The starting design was a nanobody of 118 residues, set against a sensor of an ECF-type sigma factor from Sphingobacteriaceae. The structures and binding outcomes described here were all computed, and none was measured in an assay.

Target sequence: MKKWIFSTLLYLSVFVTVPAAAQHENKHIDAVKIEFLTKKLDLSPEEAQKFWPVYHNYQREMISIFKERRRARQLQKEANTPPDELKFETRILETKKRYRKEFQDVLPAQKADLVFPAEREFREWLINQLRERRQHP

Starting nanobody: QVQLVESGGGLVQPGGSLRLSCVASGFTSSLYAMNWFRQAPGKEREFVAGVLGSVDYTYYADSVKGRFTVSRDDAKNTVYLQMNSLKPEDTGVYYCKRSDPFDKRTLWGQGTQVTVSS

A model of the two together, with the target as the first chain:
């Protein structure tokens, strides 16, 4: 529950019309993620050149799904109807399965298989940083 | 060995200024978050301000925005907290905390006392 809420909020802050300060922070967080993944996957310059365009396409698709889900949740709340969460969970999983294959096309298998675990590791670290900034009695 | 040492605390009148230093001993990666926290007597530790080291991005609690500034000197492995327009409510022990996404180890300093009294 809490991890889902923080992950959704992180993605939401990228996709909504947000104050300039929040957009600025998201750009810096993305730069840190890029540096982290490059080092964690041990990407060579050649591997990085092939990988990052694929990863950015993956991010764009995921952003689009989360934006659509947020909009659907708001409309269903206003209409007092239950949200169709399984539809979006299915699209998320199918998108990840497709991009797993695309990562395997541009990286050695052992590096490609680490993309999603490494992304989760970074996300967990980031959620902890944001929690520490916002939580106090 | 990696250590964090805070310094620069002291007694100051309201409206005064202090600059705290957090010196890191030893190397960690350029990817880190370095956050300042404070703890007043009888209260829980609260976030004050911080920086993402690799991208030089700073962020602040609402209570200190416009009064406090975080800066870095990477050659000295030091992060600073410039505190201006100090208020009695800023009184407490100030701690720095470093977090590295590669090994998830968290490192705390031992703290420096800041007292703002009329």
């Amino acid at each position: 529950m809490k991890k889902w809420i923080f992950s959704t909020l992180l993605y939401l802050s990228v996709f909504v019309t947000v104050p300039a300060a929040a957009q600025h922070e998201n750009k810096h967080i993305d730069a840190v993620k890029i540096e982290f993944l490059t080092k964690k996957l041990d990407l060579s310059p050649e591997e990085a050149q092939k990988f990052w365009p694929v990863y950015h396409n993956y991010q764009r698709e995921m952003i689009s799904i989360f934006k659509e889900r947020r909009r659907a949740r708001q409309l269903q709340k206003e209409a007092n109807t239950p949200p169709d969460e399984l539809k979006f969970e299915t699209r998320i999983l199918e998108t990840k399965k497709r991009y797993r294959k695309e990562f395997q096309d541009v990286l050695p298998a052992q590096k490609a298989d680490l993309v999603f675990p490494a992304e989760r590791e970074f996300r967990e670290w980031l959620i902890n940083q944001l929690r520490e900034r916002r939580q106090h009695p | 060995q990696v250590q964090l040492v805070e310094s620069g605390g002291g007694l100051v009148q309201p409206g005064g200024s202090l600059r705290l230093s957090c010196v890191a001993s030893g190397f960690t990666s350029s990817l880190y978050a370095m956050n300042w926290f404070r703890q007043a007597p009888g209260k829980e530790r609260e976030f004050v301000a911080g920086v993402l080291g690799s991208v030089d991005y700073t962020y602040y609690a609402d209570s200190v925005k416009g009064r406090f500034t975080v800066s870095r000197d990477d050659a000295k492995n030091t992060v600073y907290l410039q505190m201006n327009s100090l208020k009695p409510e800023d009184t407490g022990v100030y701690y720095c905390k470093r977090s590295d996404p590669f090994d998830k180890r968290t490192l705390w300093g031992q703290g420096t006392q800041v007292t703002v009294s009329s």

Residues are numbered sequentially along each chain, not by an antibody scheme. The nanobody lay across two helical stretches of the target. Along the first, its CDR2 residues Val55 and Tyr57 covered the target between His24 and Val32, while its Leu31 (CDR1), Pro101 and Phe102 (CDR3) gathered around target Phe36. Along the second, its Ala33, Asn35 and Ser99 faced target Trp125 and Gln129, and its Lys97 formed a salt bridge with target Glu132. Each new design was made from, and compared with, the best one so far, called the reference.

The first design changed Tyr59 to Lys in CDR2, and predicted recognition of the target was poorer than in the reference. The tyrosine had rested against target Arg133, which the lysine only grazed. An aromatic ring offers arginine a broad surface, and a flexible chain of like charge was probably a poor substitute. Tyr59 was kept.

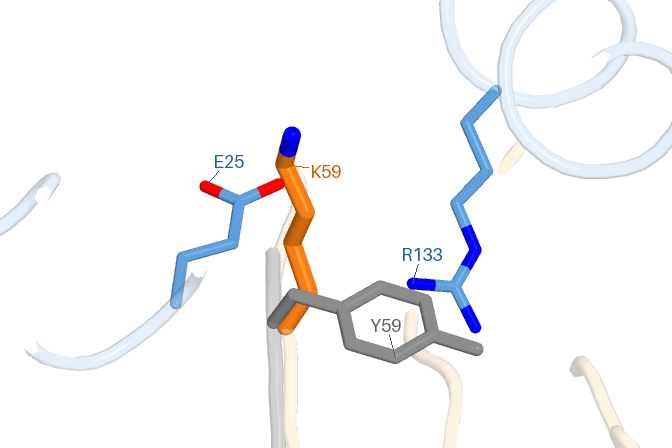
Tyr59 to Lys near target Glu25 and Arg133, with the old side chain in gray, the new one in orange and target residues in blue. Throughout, dashed lines are the polar contacts of just the one model drawn; only those that persist from model to model count as bonds in the text.

The next design combined three mutations in CDR1: Leu31 to Ile, Ala33 to Val and Met34 to Val. The modelled interaction with the target was strengthened. Ile31 kept the leucine's contacts with target Glu35 and Phe36 and also reached Trp125. Val33 met target Trp125 and Gln129 as alanine had, with more nonpolar surface to offer, while position 34 had no steady contact in either form. The binder's Asn35 gained hydrogen bonds to the backbone of target Gln129 and to Glu132, and its Leu52 settled against target Val32. The branched side chains may have seated the loop more snugly, although their contributions could not be separated. This design became the reference.

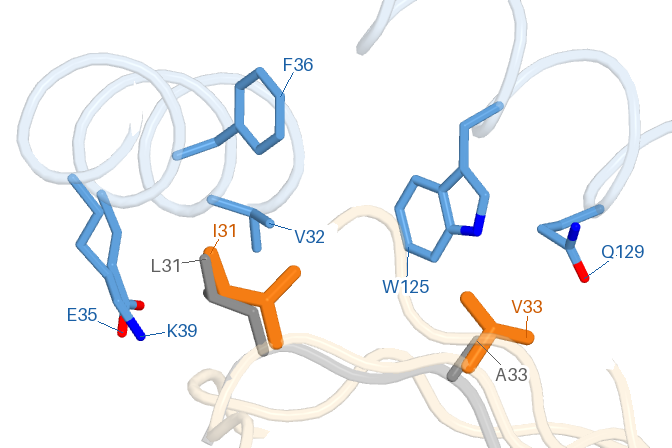
Leu31 to Ile and Ala33 to Val, with target Glu35, Phe36, Trp125 and Gln129.

Asn35 to Asp in CDR1 was then joined by Ser99 to Arg and Asp100 to Glu in CDR3. For predicted binding, the combination was severely detrimental, and no reliable bound structure emerged. In the reference, Asn35 and Ser99 had supplied hydrogen bonds along target Trp125, Gln129 and Glu132, while Asp100 only brushed Trp125. Aspartate lacks the asparagine's donor group and might repel the glutamate, and arginine may have been too large for the serine's place. All three mutations were dropped.

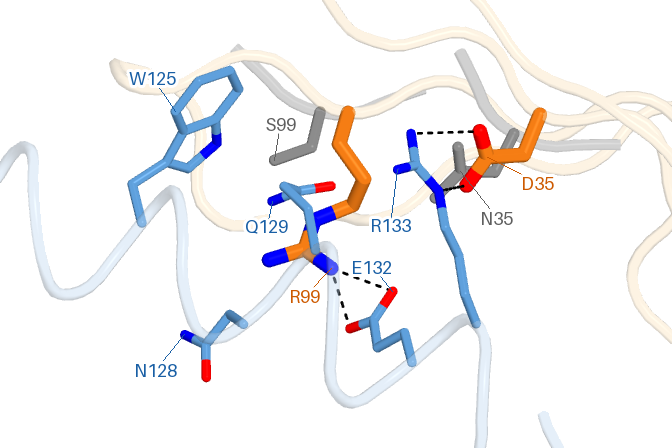
Ser99 to Arg and Asn35 to Asp, with target Trp125, Gln129, Glu132 and Arg133.

A design carrying Asn35 to Lys and, in CDR2, Tyr57 to His was expected to bind less tightly than the reference. Lys35 still bonded to the backbone of target Gln129 but not to Glu132, despite its complementary charge. Tyr57 had lain along target Glu25 and His28 and hydrogen-bonded to the glutamate, whereas the shorter histidine made only a faint contact with Glu25. The binder's Phe37 and Lys97 also lost their packing against target Glu132. Either mutation could have been responsible, and neither was kept.

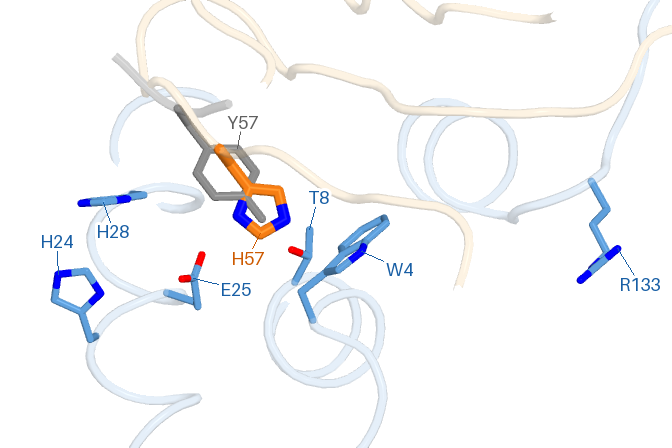
Tyr57 to His, with target His24, Glu25 and His28.

With Ser30 to Thr in CDR1, the nanobody was predicted to be about as effective a binder as the reference. Both side chains hydrogen-bonded to target Glu35, so the shared hydroxyl appeared to do the work and the added methyl to matter little. The reference retained serine.

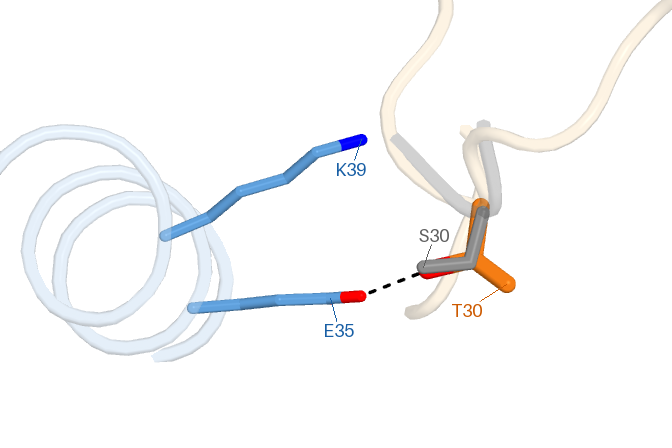
Ser30 to Thr, with target Glu35 and Lys39.

In the variant with Val33 to Leu and, in CDR2, Asp56 to Ser, computed recognition was poorer than in the reference. Leu33 still touched target Trp125 and Gln129, but the binder's Ile31 lost Trp125 and its Asn35 lost both hydrogen bonds. Position 56 made no steady contact before or after. The longer leucine may have held its neighbours off the helix, though the serine could not be excluded as a cause. The pair was set aside.

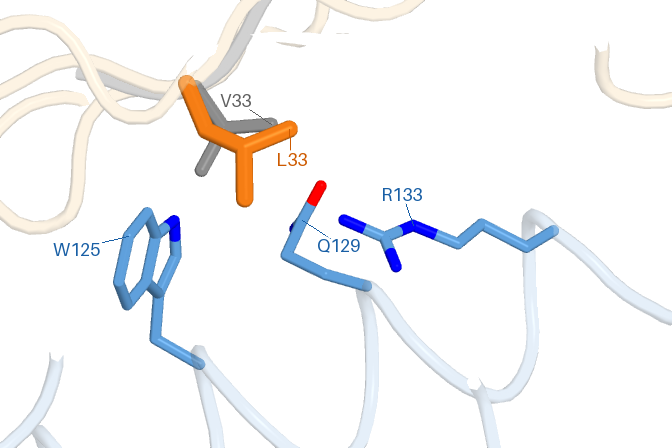
Val33 to Leu, with target Trp125, Gln129 and Arg133.

Another design returned Ile31 to Leu and Val34 to Met, and changed Tyr57 to Ser. The predicted interaction was greatly weakened. Leu31 touched target Val32 in place of Trp125, and Met34 remained without a steady contact. Ser57 still met target His28 but lost the tyrosine's packing and hydrogen bond at Glu25, and both bonds from the binder's Asn35 disappeared. Removing a large ring while undoing part of the CDR1 change plausibly loosened the hold on both helices. The reference stood.

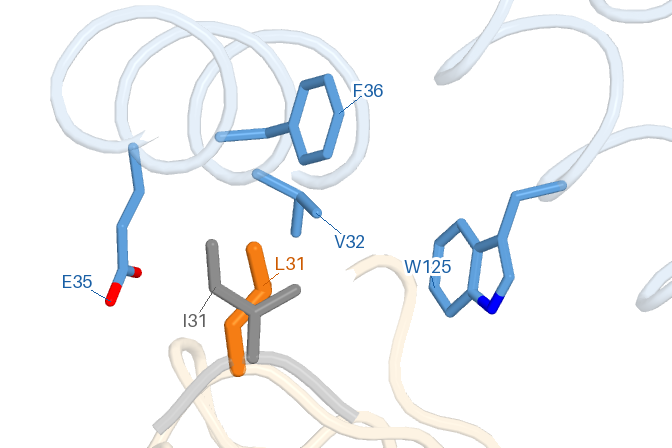
Ile31 to Leu, with target Val32, Glu35, Phe36 and Trp125.

Ile31 to Leu was next paired with Gly53 to Lys in CDR2, a combination computed to be detrimental to binding. Leu31 again exchanged target Trp125 for Val32. Gly53 had skimmed target Val32, and the lysine found no lasting partner. The binder also lost the bond from Ser30 to target Glu35, along with the packing of Val33 and the backbone bond from Asn35 at target Gln129. The result was consistent with a preference for isoleucine, but the loss of glycine's flexibility could equally explain it. Neither mutation was retained.

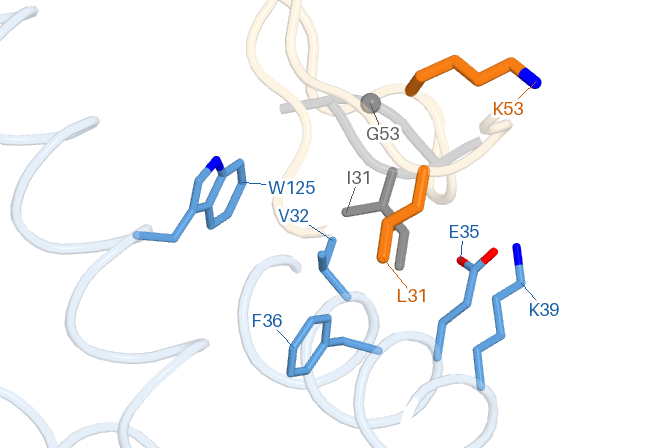
Ile31 to Leu and Gly53 to Lys, with target Val32, Glu35, Phe36 and Trp125.

The single mutation Asp56 to Gly gave a design expected to bind more tightly than the reference. Neither residue made a steady contact with the target, so the contacts did not explain the gain. Glycine permits backbone angles that other residues resist, and it may have eased the turn between Val55 and Tyr57 in CDR2. This became the new reference.

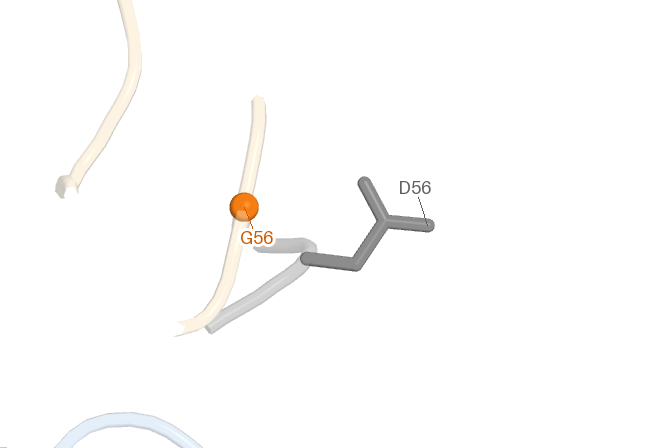
Asp56 to Gly, with no target residue close enough to be drawn.

With Tyr32 to Asn in CDR1, and Gly53 to Asp and Tyr57 to Glu in CDR2, the nanobody was predicted to be a far weaker binder. It could not be placed on the target with confidence. The binder's Tyr32 and Gly53 had only grazed target Trp125 and Val32, respectively, but Tyr57 had covered target His24, Glu25 and His28. A glutamate there would remove the ring and bring like charge toward Glu25, a plausible though unisolated cause. The design was discarded.

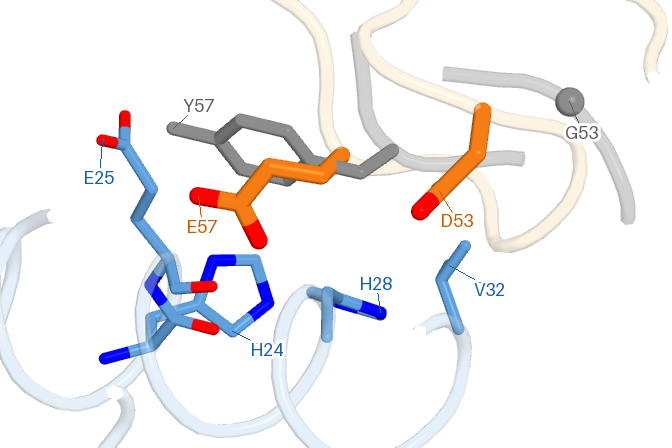
Tyr57 to Glu and Gly53 to Asp, laid onto the reference pose, with target His24, Glu25, His28 and Val32.

In the Thr106 to Asn variant, modelled recognition was poorer than in the reference. This CDR3 position had no steady target contact with either side chain, yet the binder's Asn35 lost its bond to the backbone of target Gln129. Any effect was presumably indirect, and the mutation was not adopted.

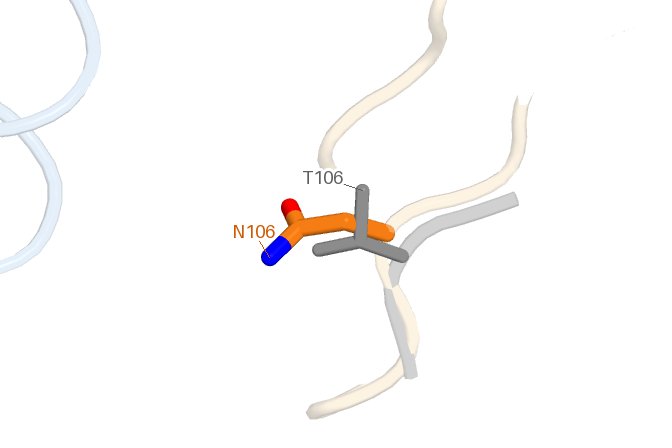
Thr106 to Asn, with no target residue near enough to be shown.

When Thr106 to Asn was accompanied by Asp103 to Thr, also in CDR3, the predicted interaction was strengthened. Position 103 made no steady contact in either form, and Asn106 only brushed target Gln129. Around them, the binder's Lys97 gained a hydrogen bond to target Gln129, while its Asp100 backbone bonded to target Trp125 and its Lys104 lay against that ring. In exchange, the binder's Ile31 lost target Trp125 and its Ser99 lost the bond to Gln129. Since Asn106 alone had been unfavorable, Thr103 made the difference in this background, perhaps by reshaping the loop. Both mutations entered the reference.

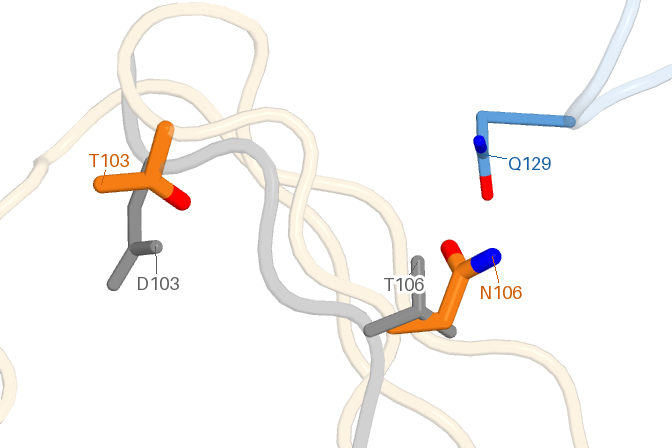
Thr106 to Asn and Asp103 to Thr, with target Gln129.

Gly53 to Ser and Ser54 to Gly in CDR2, together with Phe102 to Leu in CDR3, were predicted to be detrimental to binding. Ser54 had hydrogen-bonded to target Glu35, whereas the new residues at 53 and 54 merely skimmed target Val32, which the binder's Val55 no longer contacted. Leu102 met target Phe36, Lys39 and Lys40 as phenylalanine had, but with a smaller, nonaromatic surface. The binder's Lys104 also came close to the like charge of target Lys40. Any of these changes might have contributed, and the reference was unchanged.

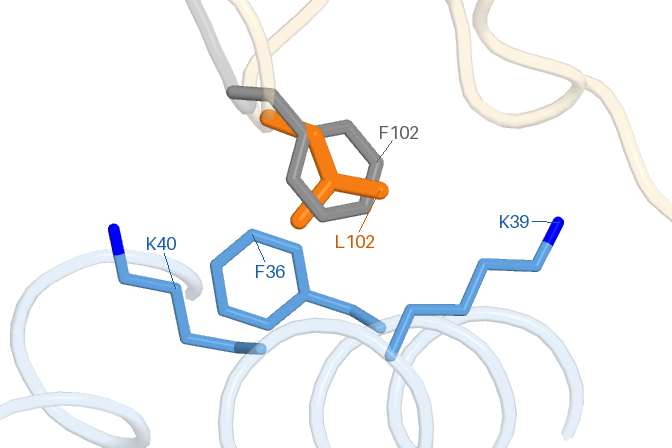
Phe102 to Leu, with target Phe36, Lys39 and Lys40.

The Leu52 to Arg variant, altered in CDR2, was expected to bind far less tightly than the reference, and no dependable pose was found. Leucine had made a nonpolar contact with target Val32. A long, charged side chain probably could be neither accommodated nor solvated in that space, and leucine was kept.

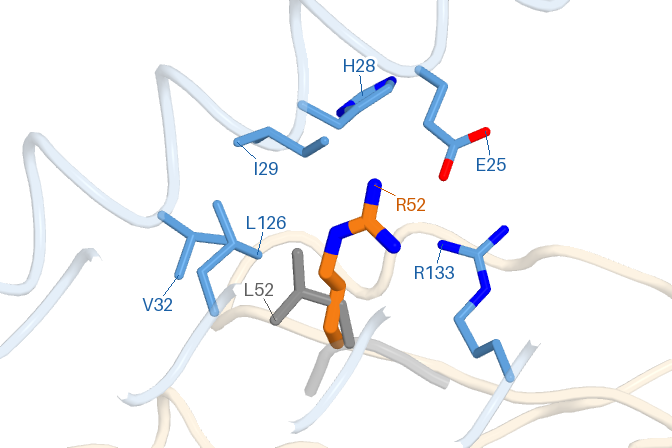
Leu52 to Arg, with target His28, Ile29, Val32 and Leu126.

Changing Tyr59 to Asn produced what was computed to be a much weaker binder. The tyrosine had by then spanned target Leu130 and Arg133, while asparagine scarcely reached the arginine. The binder's Asn35 traded its bonds to target Gln129 and Glu132 for one to Arg133. Since both a charged and a neutral replacement had lost ground, the broad ring itself seemed to matter. Tyr59 remained.

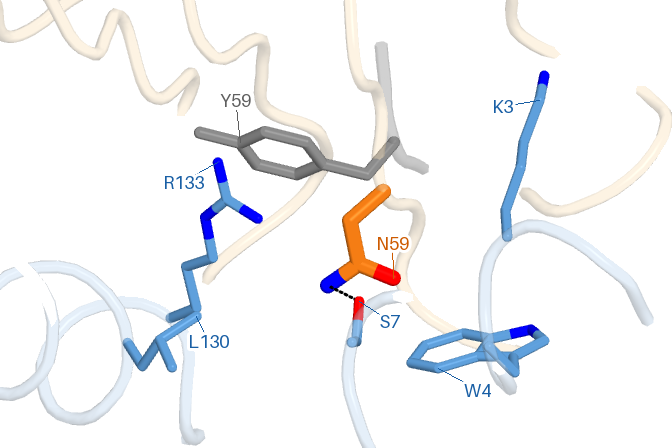
Tyr59 to Asn, with target Leu130 and Arg133.

In a design with Tyr32 to Leu, Ser99 to Ile and Pro101 to Ala, predicted recognition was far poorer than in the reference, and the bound arrangement was left uncertain. The binder's Tyr32 had lightly touched target Trp125, its Ser99 had hydrogen-bonded to that residue, and its Pro101 had contacted both Trp125 and Phe36. Isoleucine would replace a hydroxyl with bulk, and alanine would remove a ring that stiffens CDR3. Their separate effects were unknown, and none was carried forward.

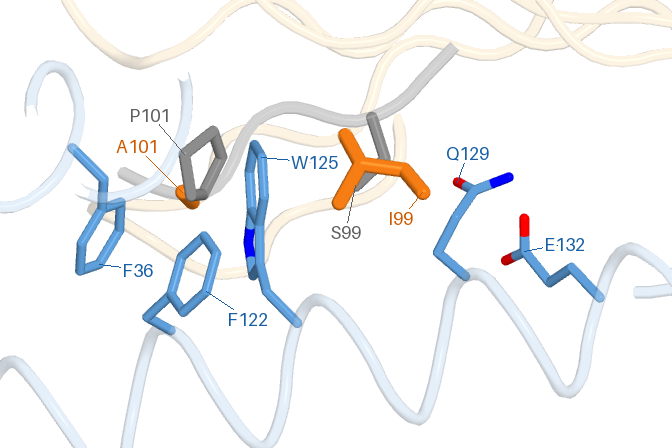
Pro101 to Ala and Ser99 to Ile, with target Phe36, Trp125 and Gln129.

The best design overall carried Leu31 to Ile, Ala33 to Val, Met34 to Val, Asp56 to Gly, Asp103 to Thr and Thr106 to Asn. It was predicted to bind far better than the starting nanobody, through a confidently modelled interface.

Final nanobody: QVQLVESGGGLVQPGGSLRLSCVASGFTSSIYVVNWFRQAPGKEREFVAGVLGSVGYTYYADSVKGRFTVSRDDAKNTVYLQMNSLKPEDTGVYYCKRSDPFTKRNLWGQGTQVTVSS

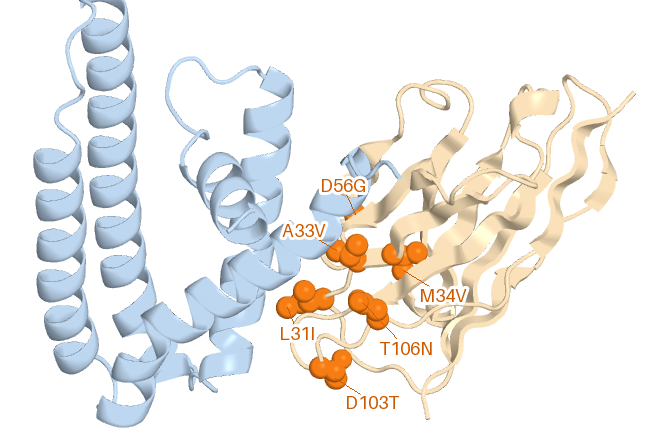
The final complex, with the target in pale blue, the binder in pale orange and the side chains that differ from the start as orange spheres.

For this target, the predictions favored a compact nonpolar centre, with the binder's Ile31, Val33, Pro101 and Phe102 around target Phe36 and Trp125, and its Leu52 against target Val32. They favored tyrosines on the flanks, at binder position 57 for target Glu25 and His28 and at 59 for target Leu130 and Arg133. Small polar side chains supplied hydrogen bonds: Ser or Thr at 30 and Ser at 54 for target Glu35, Asn at 35 for target Gln129 and Glu132, and Ser at 99 for target Trp125. The binder's Lys97 and Lys104 paired with target Glu132 and Glu121, respectively. Away from direct contact, Gly56 was preferred, as was Thr103 in company with Asn106.

The clearest things to avoid, by these predictions, were arginine at binder position 52 and loss of the ring at 59. Designs that replaced Tyr57 or Gly53, put charge at 35, or enlarged Val33 or Ser99 also fared worse, although each carried other mutations, so those cautions were less certain.